The target is a DUF695 domain-containing protein from Actinomycetota, and the sequence here may cover just one domain of it. The site combines a helix bearing exposed hydrophobic side chains, the strand and loop leading into that helix, and a second strand with acidic residues at one end.

Target sequence: MRAYLPVTAEEISNFMFTESMECGPLYAPTIKFLTANNDMDDEQGEYILSMLAADEALEMRTNPAGPAFILALEVTDSQIAEHGENFINLLENARWEDVHCAFLVSPDGEELTWFATQEISQSLPQWLAT

The starting binder is a nanobody (VHH): QLQLVESGGGLVQAGGSLRLSCTASGSTNAMGWFRQGPGKEREFVAVISRDGRSAYYVDSVKGRFTISRDNAKNTLYLQMNSLKSEDTAVYYCAAWVVTGRTLRTYWGKGTRVTVSS

The two are predicted to dock like this:
Amino acid sequence: MRAYLPVTAEEISNFMFTESMECGPLYAPTIKFLTANNDMDDEQGEYILSMLAADEALEMRTNPAGPAFILALEVTDSQIAEHGENFINLLENARWEDVHCAFLVSPDGEELTWFATQEISQSLPQWLAT
Amino acid sequence: QLQLVESGGGLVQAGGSLRLSCTASGSTNAMGWFRQGPGKEREFVAVISRDGRSAYYVDSVKGRFTISRDNAKNTLYLQMNSLKSEDTAVYYCAAWVVTGRTLRTYWGKGTRVTVSS
């Protein structure tokens, strides 16, 4: 299951270093979310969930004129404590090994740019400077 | 640069119906409707897939609202039936476009719906 976690650049930096992060709910394509109208496809789900995560990430910024950030994690059912309407809670801390990519959210919230996990470390100094 | 133009908003009595339209200046991936009520945050209403075959609704509008699209006209619709005062909001058309590694969301300027009791 792909889950979307709004984060700050500082949280990404600490998460990479410690490889573990205590986090709140992650936006995820739960059964309730996918079956509420019987046929949401993965593309629609990704757009809605990533946009919800982006909106929260924009509110978390220390610099309101700067970008925001989302981590996409791949998690298994055994890692999930609770399934909400469009979110999950994890049984334990999030693990860096489960991070598949990041999205950079433009300051106006209109663009999400995909970065592979190995690209995150290269970009992080720039992200922390904004 | 994709442009989205909404129309069809207005004043309607509770229990009435309205049909919103949104015309896009070009092709899109998914499209959807969001709304912002007085003193509230913007909320998701409905989304429809690129081919128009899959739709999802927030629980509060399920069974009352129907989203559809006509790709030949690049037009998105929202049929709103059994309107309630809590449906009073500015309704925004949204479209998603994927280009390479970037997902971009485009927004209309919104159309106002007022439901009087």
């Amino acid at each position: 299951m792909r889950a979307y976690l709004p984060v700050t650049a500082e949280e990404i930096s600490n998460f990479m270093f410690t490889e573990s992060m205590e986090c709140g709910p992650l936006y995820a394509p739960t059964i309730k979310f996918l079956t509420a109208n019987n046929d949401m496809d993965d593309e629609q789900g990704e757009y809605i969930l990533s946009m919800l995560a982006a909106d929260e990430a924009l509110e978390m910024r220390t610099n309101p004129a700067g970008p925001a950030f989302i981590l996409a994690l791949e998690v298994t059912d055994s890692q999930i404590a609770e399934h909400g309407e469009n979110f999950i809670n994890l049984l334990e801390n999030a693990r860096w090994e489960d991070v598949h990519c990041a999205f950079l959210v433009s300051p106006d919230g209109e663009e999400l740019t995909w970065f592979a996990t190995q690209e995150i470390s290269q970009s992080l100094p720039q992200w922390l400077a904004t | 640069q994709l442009q989205l133009v909404e129309s069809g908003g207005g004043l309607v009595q509770a229990g009435g119906s309205l049909r919103l339209s949104c015309t896009a200046s070009g092709s899109t991936n998914a499209m959807g409707w969001f709304r912002q009520g007085p003193g509230k945050e913007r909320e998701f209403v409905a989304v429809i897939s690129r081919d128009g075959r899959s739709a999802y609704y927030v629980d509060s509008v399920k069974g009352r609202f129907t989203i559809s699209r006509d790709n030949a006209k690049n037009t998105l619709y929202l049929q709103m039936n059994s309107l309630k005062s809590e449906d009073t909001a500015v309704y925004y058309c949204a479209a998603w476009v994927v280009t390479g590694r970037t997902l971009r969301t485009y927004w209309g300027k919104g159309t106002r719906v007022t439901v009087s009791s």

All structures here are computer models, and every effect on binding is predicted from them rather than measured. Residues are numbered sequentially along each chain, not by an antibody scheme, and belong to the binder unless marked as the target's. Each trial mutates the parent sequence, meaning the best design so far.

## Trial 1: Ala55Thr and Thr105Val

Ala55 grazes target Gln44, while Thr105 forms a backbone hydrogen bond with target Glu110. With both mutated, the design is predicted to bind about as well, so the parent sequence stays. Val105 keeps the bond, which needs no particular side chain, and Thr55 makes only glancing contacts.

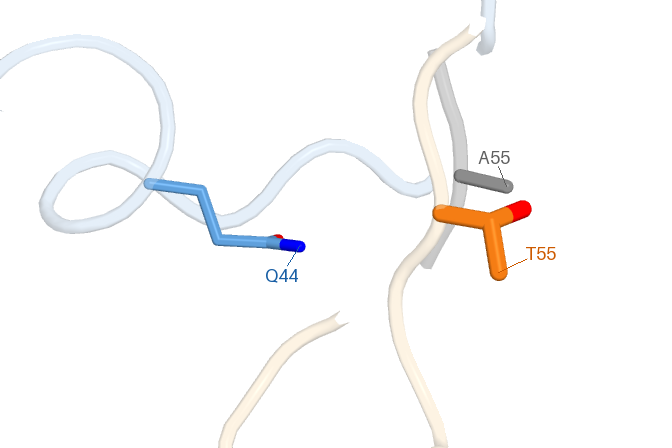
Ala55Thr beside target Gln44, with the old side chain gray, the new one orange and target residues blue. Dashes in these pictures mark polar contacts in a single prediction; the text goes by what most predictions agree on, which may be fewer bonds.

## Trial 2: Tyr56Met

Tyr56 rests against target Phe33, Ala36, Asn37 and Met40. The methionine version is predicted to bind better and becomes the parent sequence. Met56 trades target Ala36 for Ile48, suggesting that a flexible side chain reaches the hydrophobic helix face more easily than a rigid ring.

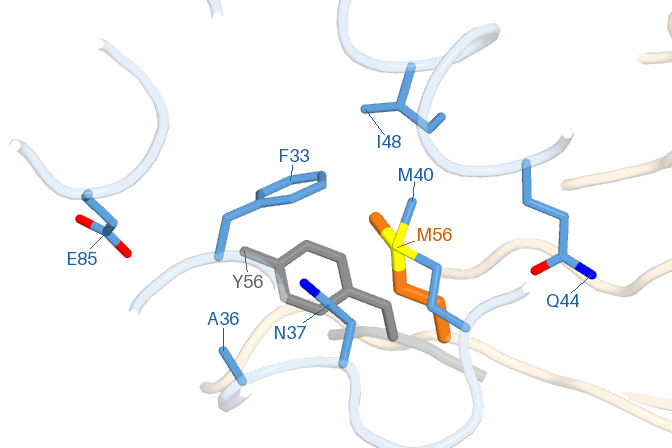
Tyr56Met among target Phe33, Ala36, Asn37, Met40 and Ile48.

## Trial 3: Ala55Thr and Thr102Ile

Ala55 now brushes target Asp39 and Met40, and Thr102 lies against target Glu111. This pair is predicted to bind better, and both mutations carry forward. Thr55 lightly touches the target loop, while Ile102 keeps the Glu111 contact. The contacts offer no clear explanation, and neither mutation can take sole credit.

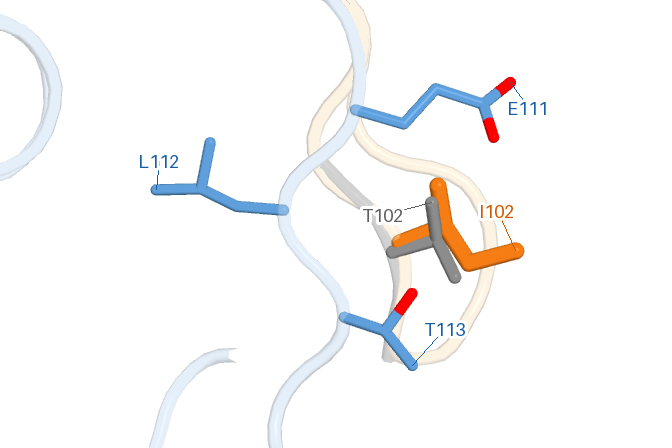
Thr102Ile beside target Glu111, Leu112 and Thr113.

## Trial 4: Leu103Asp

Leu103 sits against target Tyr47 and pairs its backbone with target Leu112. With aspartate here, the nanobody is predicted to bind far worse, so leucine stays. Both contacts survive, so the likely cost is burying a charge in a place suited to a hydrophobic group.

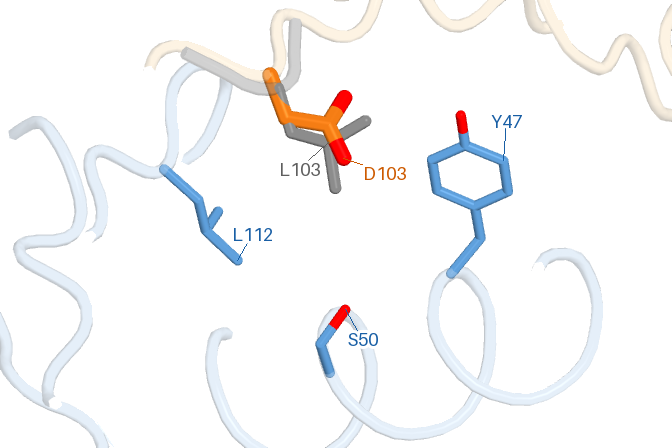
Leu103Asp with target Tyr47, Ser50 and Leu112.

## Trial 5: Ala30Leu and Trp96Met

Ala30 touches target Tyr47, and Trp96 spans target Tyr47, Ile48 and Met51. The double mutant is predicted to bind worse and is dropped. Leu30 adds a contact with target Gln44, but Met96 reaches only Tyr47. Reduced coverage of the helix may outweigh the gain.

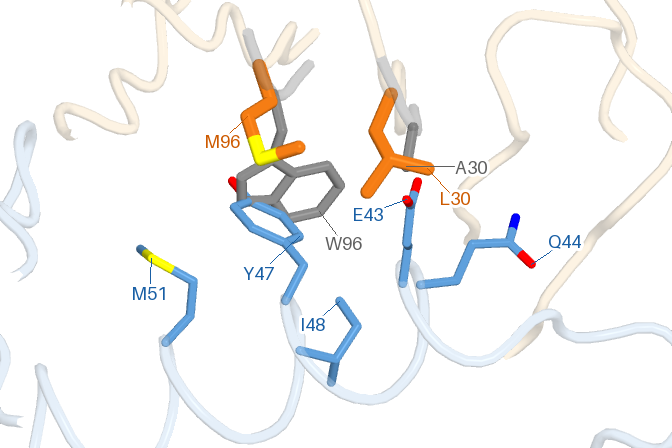
Trp96Met and Ala30Leu near target Gln44, Tyr47, Ile48 and Met51.

## Trial 6: Ala30Val and Trp96Tyr

The same two residues, both touching target Tyr47, now become valine and tyrosine. Predicted binding is far worse, and neither mutation is kept. The model finds no reliable placement for this binder, so there are no contacts to interpret.

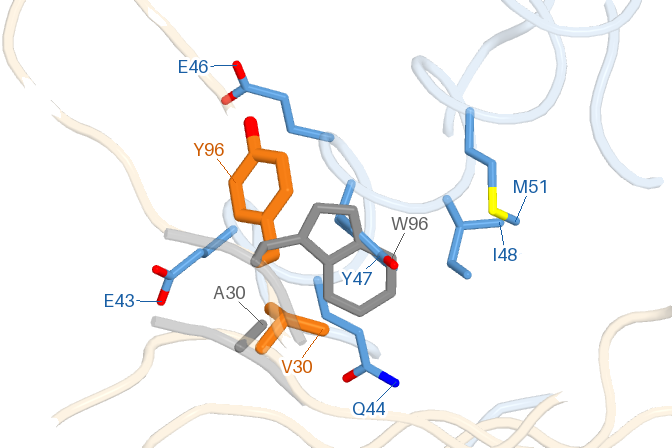
Trp96Tyr and Ala30Val with target Gln44, Tyr47, Ile48 and Met51.

## Trial 7: Ser54Glu and Leu103Ile

The backbone of Ser54 hydrogen-bonds to target Gln44, while Leu103 meets target Tyr47 and Leu112. The result is predicted to bind far better and becomes the parent sequence.

Ile103 keeps leucine's contacts, and Glu54 hydrogen-bonds to target Asn38 despite the like charge of target Asp41 nearby. Tyr57 and Asp59 gain backbone bonds with target Thr35 and Phe33, respectively, and Val58 settles against that phenylalanine. This strand-like pairing plausibly drives the gain, though the two mutations' shares are unknown.

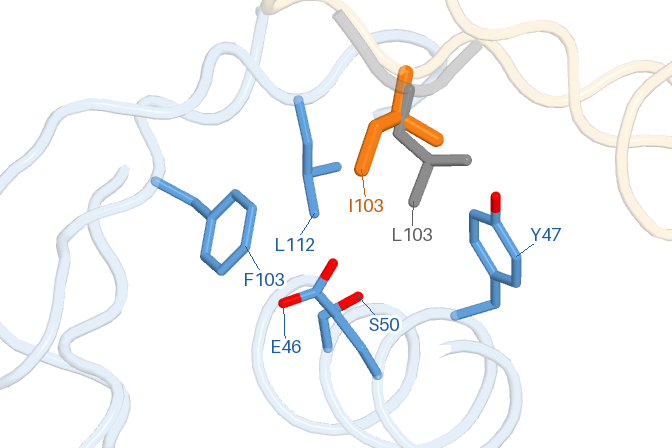
Leu103Ile among target Glu46, Tyr47, Ser50, Phe103 and Leu112.

## Trial 8: Thr55Asn and Arg104Tyr

Thr55 bonds through its backbone to target Asn37, and Arg104 forms salt bridges with target Glu110 and Glu111. Replacing both gives a design predicted to bind worse, which is set aside. Asn55 still bonds to Asn37, but without the backbone pairing, and Tyr104 touches Glu111 with no salt bridge. Either loss could be responsible.

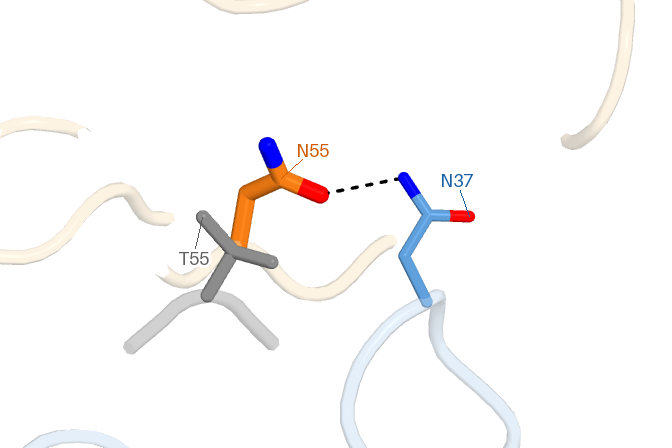
Thr55Asn next to target Asn37.

## Trial 9: Glu54Arg and Ile103Phe

Glu54 bonds to target Asn38 near Asp41, and Ile103 contacts target Tyr47 and Leu112. This variant is predicted to bind far worse and is discarded. No dependable bound structure emerges. Arginine might seem to suit the nearby aspartate, but either larger side chain could disturb the fit.

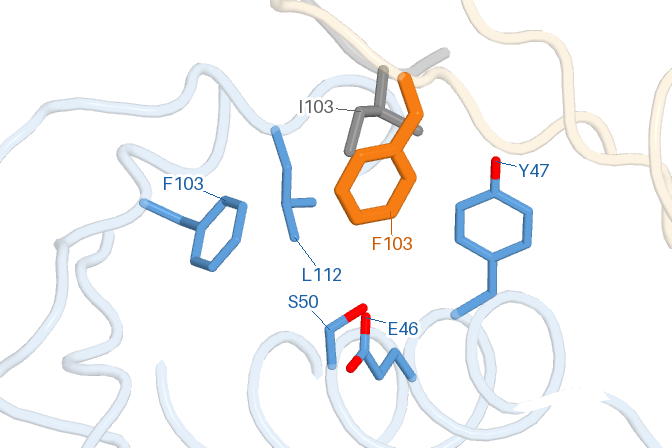
Ile103Phe with target Tyr47, Phe103 and Leu112.

## Trial 10: Arg53Gly

Arg53 hydrogen-bonds to target Asn37 through its backbone. The glycine mutant is predicted to bind far worse, so arginine remains. Gly53 has no stable target contact, and Phe44 loses target Phe33. Glycine's flexibility may loosen the loop that presents these backbone bonds.

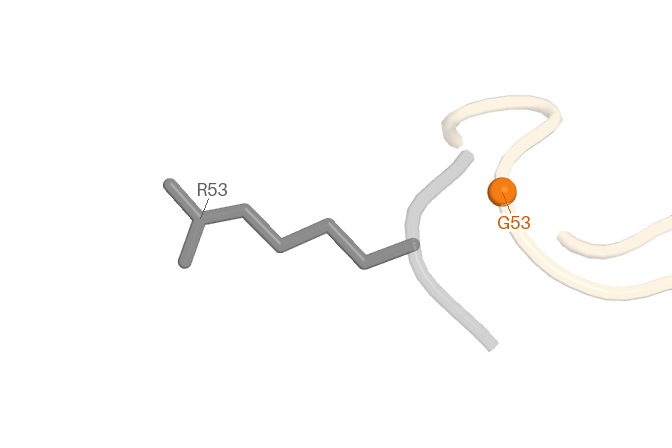
Arg53Gly, with no target residue close enough to be drawn.

## Trial 11: Glu54Ser and Met56Tyr

Glu54 bonds to target Asn38, and Met56 now nestles among target Leu34, Ala36, Gln44 and Gly45. Restoring both starting residues makes predicted binding far worse, and the parent sequence stands. Ser54 bonds to target Asp39 and Gln44, Tyr56 moves to target Asn37 and Met40, and Phe44 loses target Phe33 and Leu34. Ile103 apparently cannot sustain the parent's fit without help from this pair.

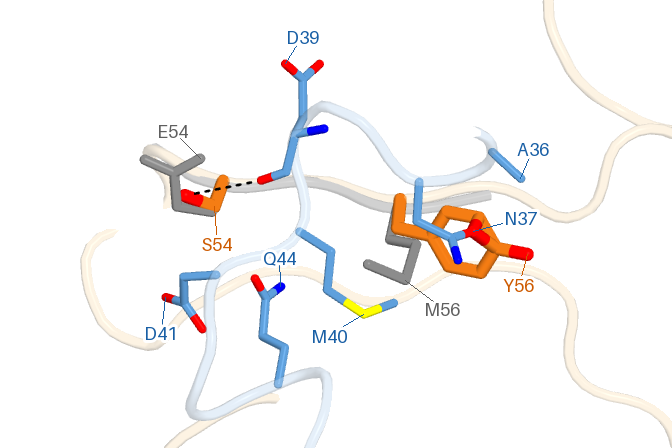
Met56Tyr and Glu54Ser near target Asn37, Asp39, Met40 and Gln44, with the old binder laid onto the new pose.

## Trial 12: Thr55Gly

Thr55 holds target Asn37 through backbone hydrogen bonds. Without its side chain, the nanobody is predicted to bind worse, so threonine stays. The binder shifts, Gly55 only skims target Tyr47 and Met51, and Val58 and Asp59 let go of target Phe33. Branched threonine probably helps keep this backbone extended.

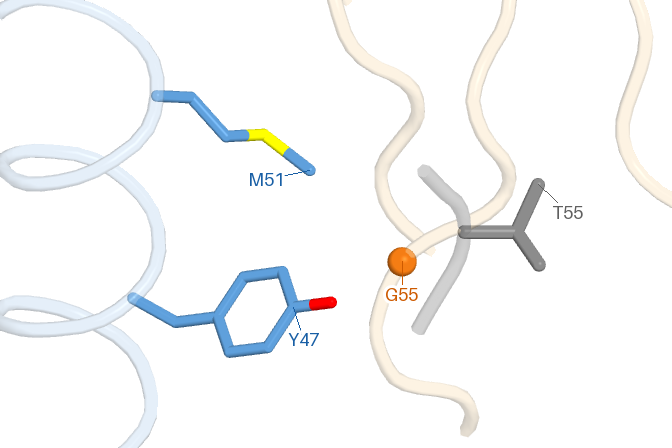
Thr55Gly with target Tyr47 and Met51, with the old binder overlaid on the new pose.

## Trial 13: Ser49Lys and Ile103Leu

Ser49 just reaches target Gln44, while Ile103 meets target Tyr47 and Leu112. The combination is predicted to bind far worse and is not kept. Leu103 preserves its contacts and Lys49 gains salt bridges to target Asp41 and Glu43, yet Glu54 loses target Asn38 and Met56 loses target Gly45. Lysine may displace its neighbors, or leucine may fit less well.

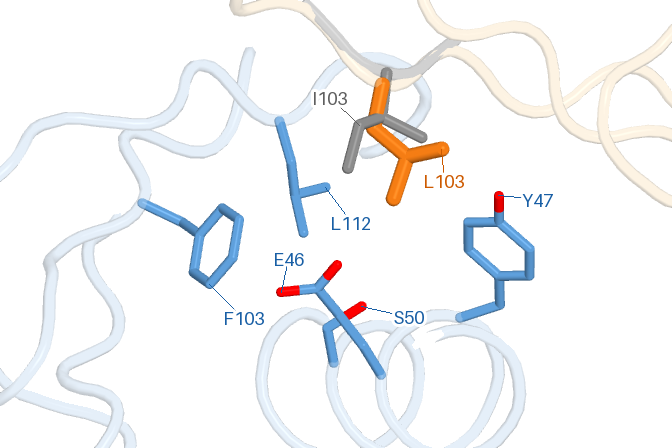
Ile103Leu beside target Tyr47, Phe103 and Leu112.

## Trial 14: Trp96Val

Trp96 covers target Tyr47, Ile48 and Met51. Shrinking it to valine gives far worse predicted binding, and tryptophan is retained. Val96 touches only Tyr47, as methionine did, which supports the idea that the broad ring is needed to span the helix.

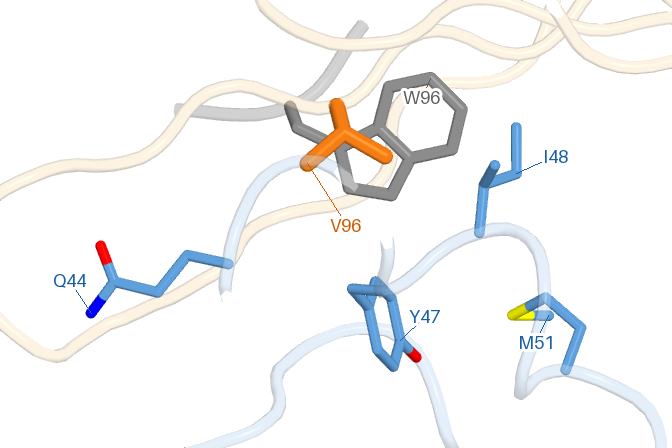
Trp96Val facing target Gln44, Tyr47, Ile48 and Met51.

## Trial 15: Asn29Leu

Asn29 makes only faint contact with target Tyr47. The leucine variant is predicted to bind far worse and is dropped. Leu29 does press against Tyr47, but Phe44 loses target Phe33 and Leu34, and Arg53 loses target Asn37. The local gain may pull the binder away from the other side of the site.

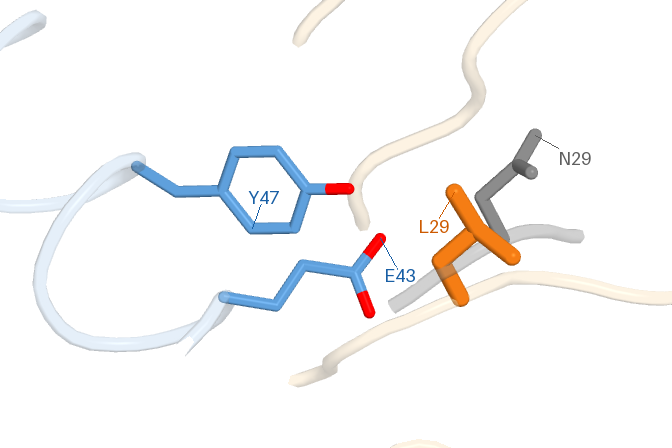
Asn29Leu near target Glu43 and Tyr47.

## Trial 16: Ile102Met

Ile102 leans on target Glu111. With methionine, the design is predicted to bind far worse, leaving the parent sequence unchanged. Met102 keeps that contact, while Trp96 loses target Met51, which hardly explains so large a drop. Isoleucine and the original threonine both branch next to the backbone, perhaps steadying the strand.

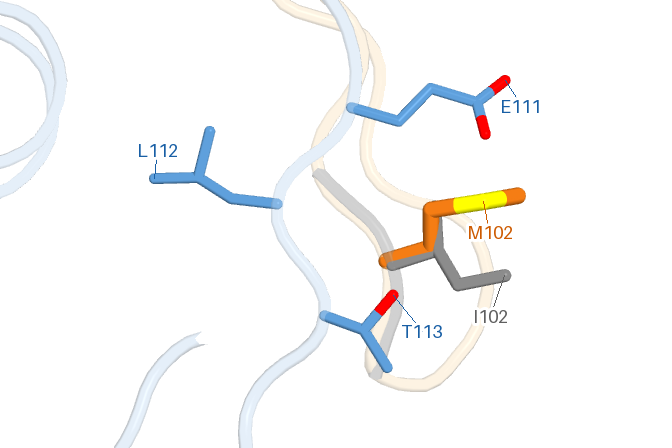
Ile102Met beside target Glu111, Leu112 and Thr113.

## What the target wants

The best design comes from trial 7 and is predicted to bind far better than the start. It carries Ser54Glu, Ala55Thr, Tyr56Met, Thr102Ile and Leu103Ile.

Final sequence: QLQLVESGGGLVQAGGSLRLSCTASGSTNAMGWFRQGPGKEREFVAVISRDGRETMYVDSVKGRFTISRDNAKNTLYLQMNSLKSEDTAVYYCAAWVVTGRIIRTYWGKGTRVTVSS

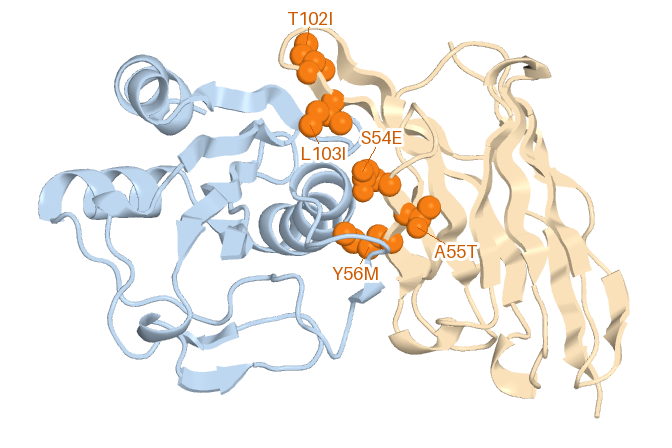
The final complex, with the target pale blue, the binder pale orange and side chains that differ from the start as orange spheres.

The predictions favor a hydrophobic center flanked by two stretches of backbone pairing. In the center, the large ring of Trp96 covers target Tyr47, Ile48 and Met51, supported by Phe34, Phe44 and Trp107.

On one flank, binder residues 53 to 59 follow target residues 33 to 38. The favored combination has hydrogen-bonding Glu54, branched Thr55 and flexible, hydrophobic Met56. On the other, binder residues 101 to 105 pair with target residues 110 to 114. Here the models favor isoleucine at 102 and 103, with Arg101 and Arg104 meeting the target's glutamates.

The predictions argue against glycine at 53 or 55, a smaller residue at 96, aspartate at 103, methionine at 102 and leucine at 29. They also suggest that an added contact or salt bridge is worth little if the rest of the interface loosens around it.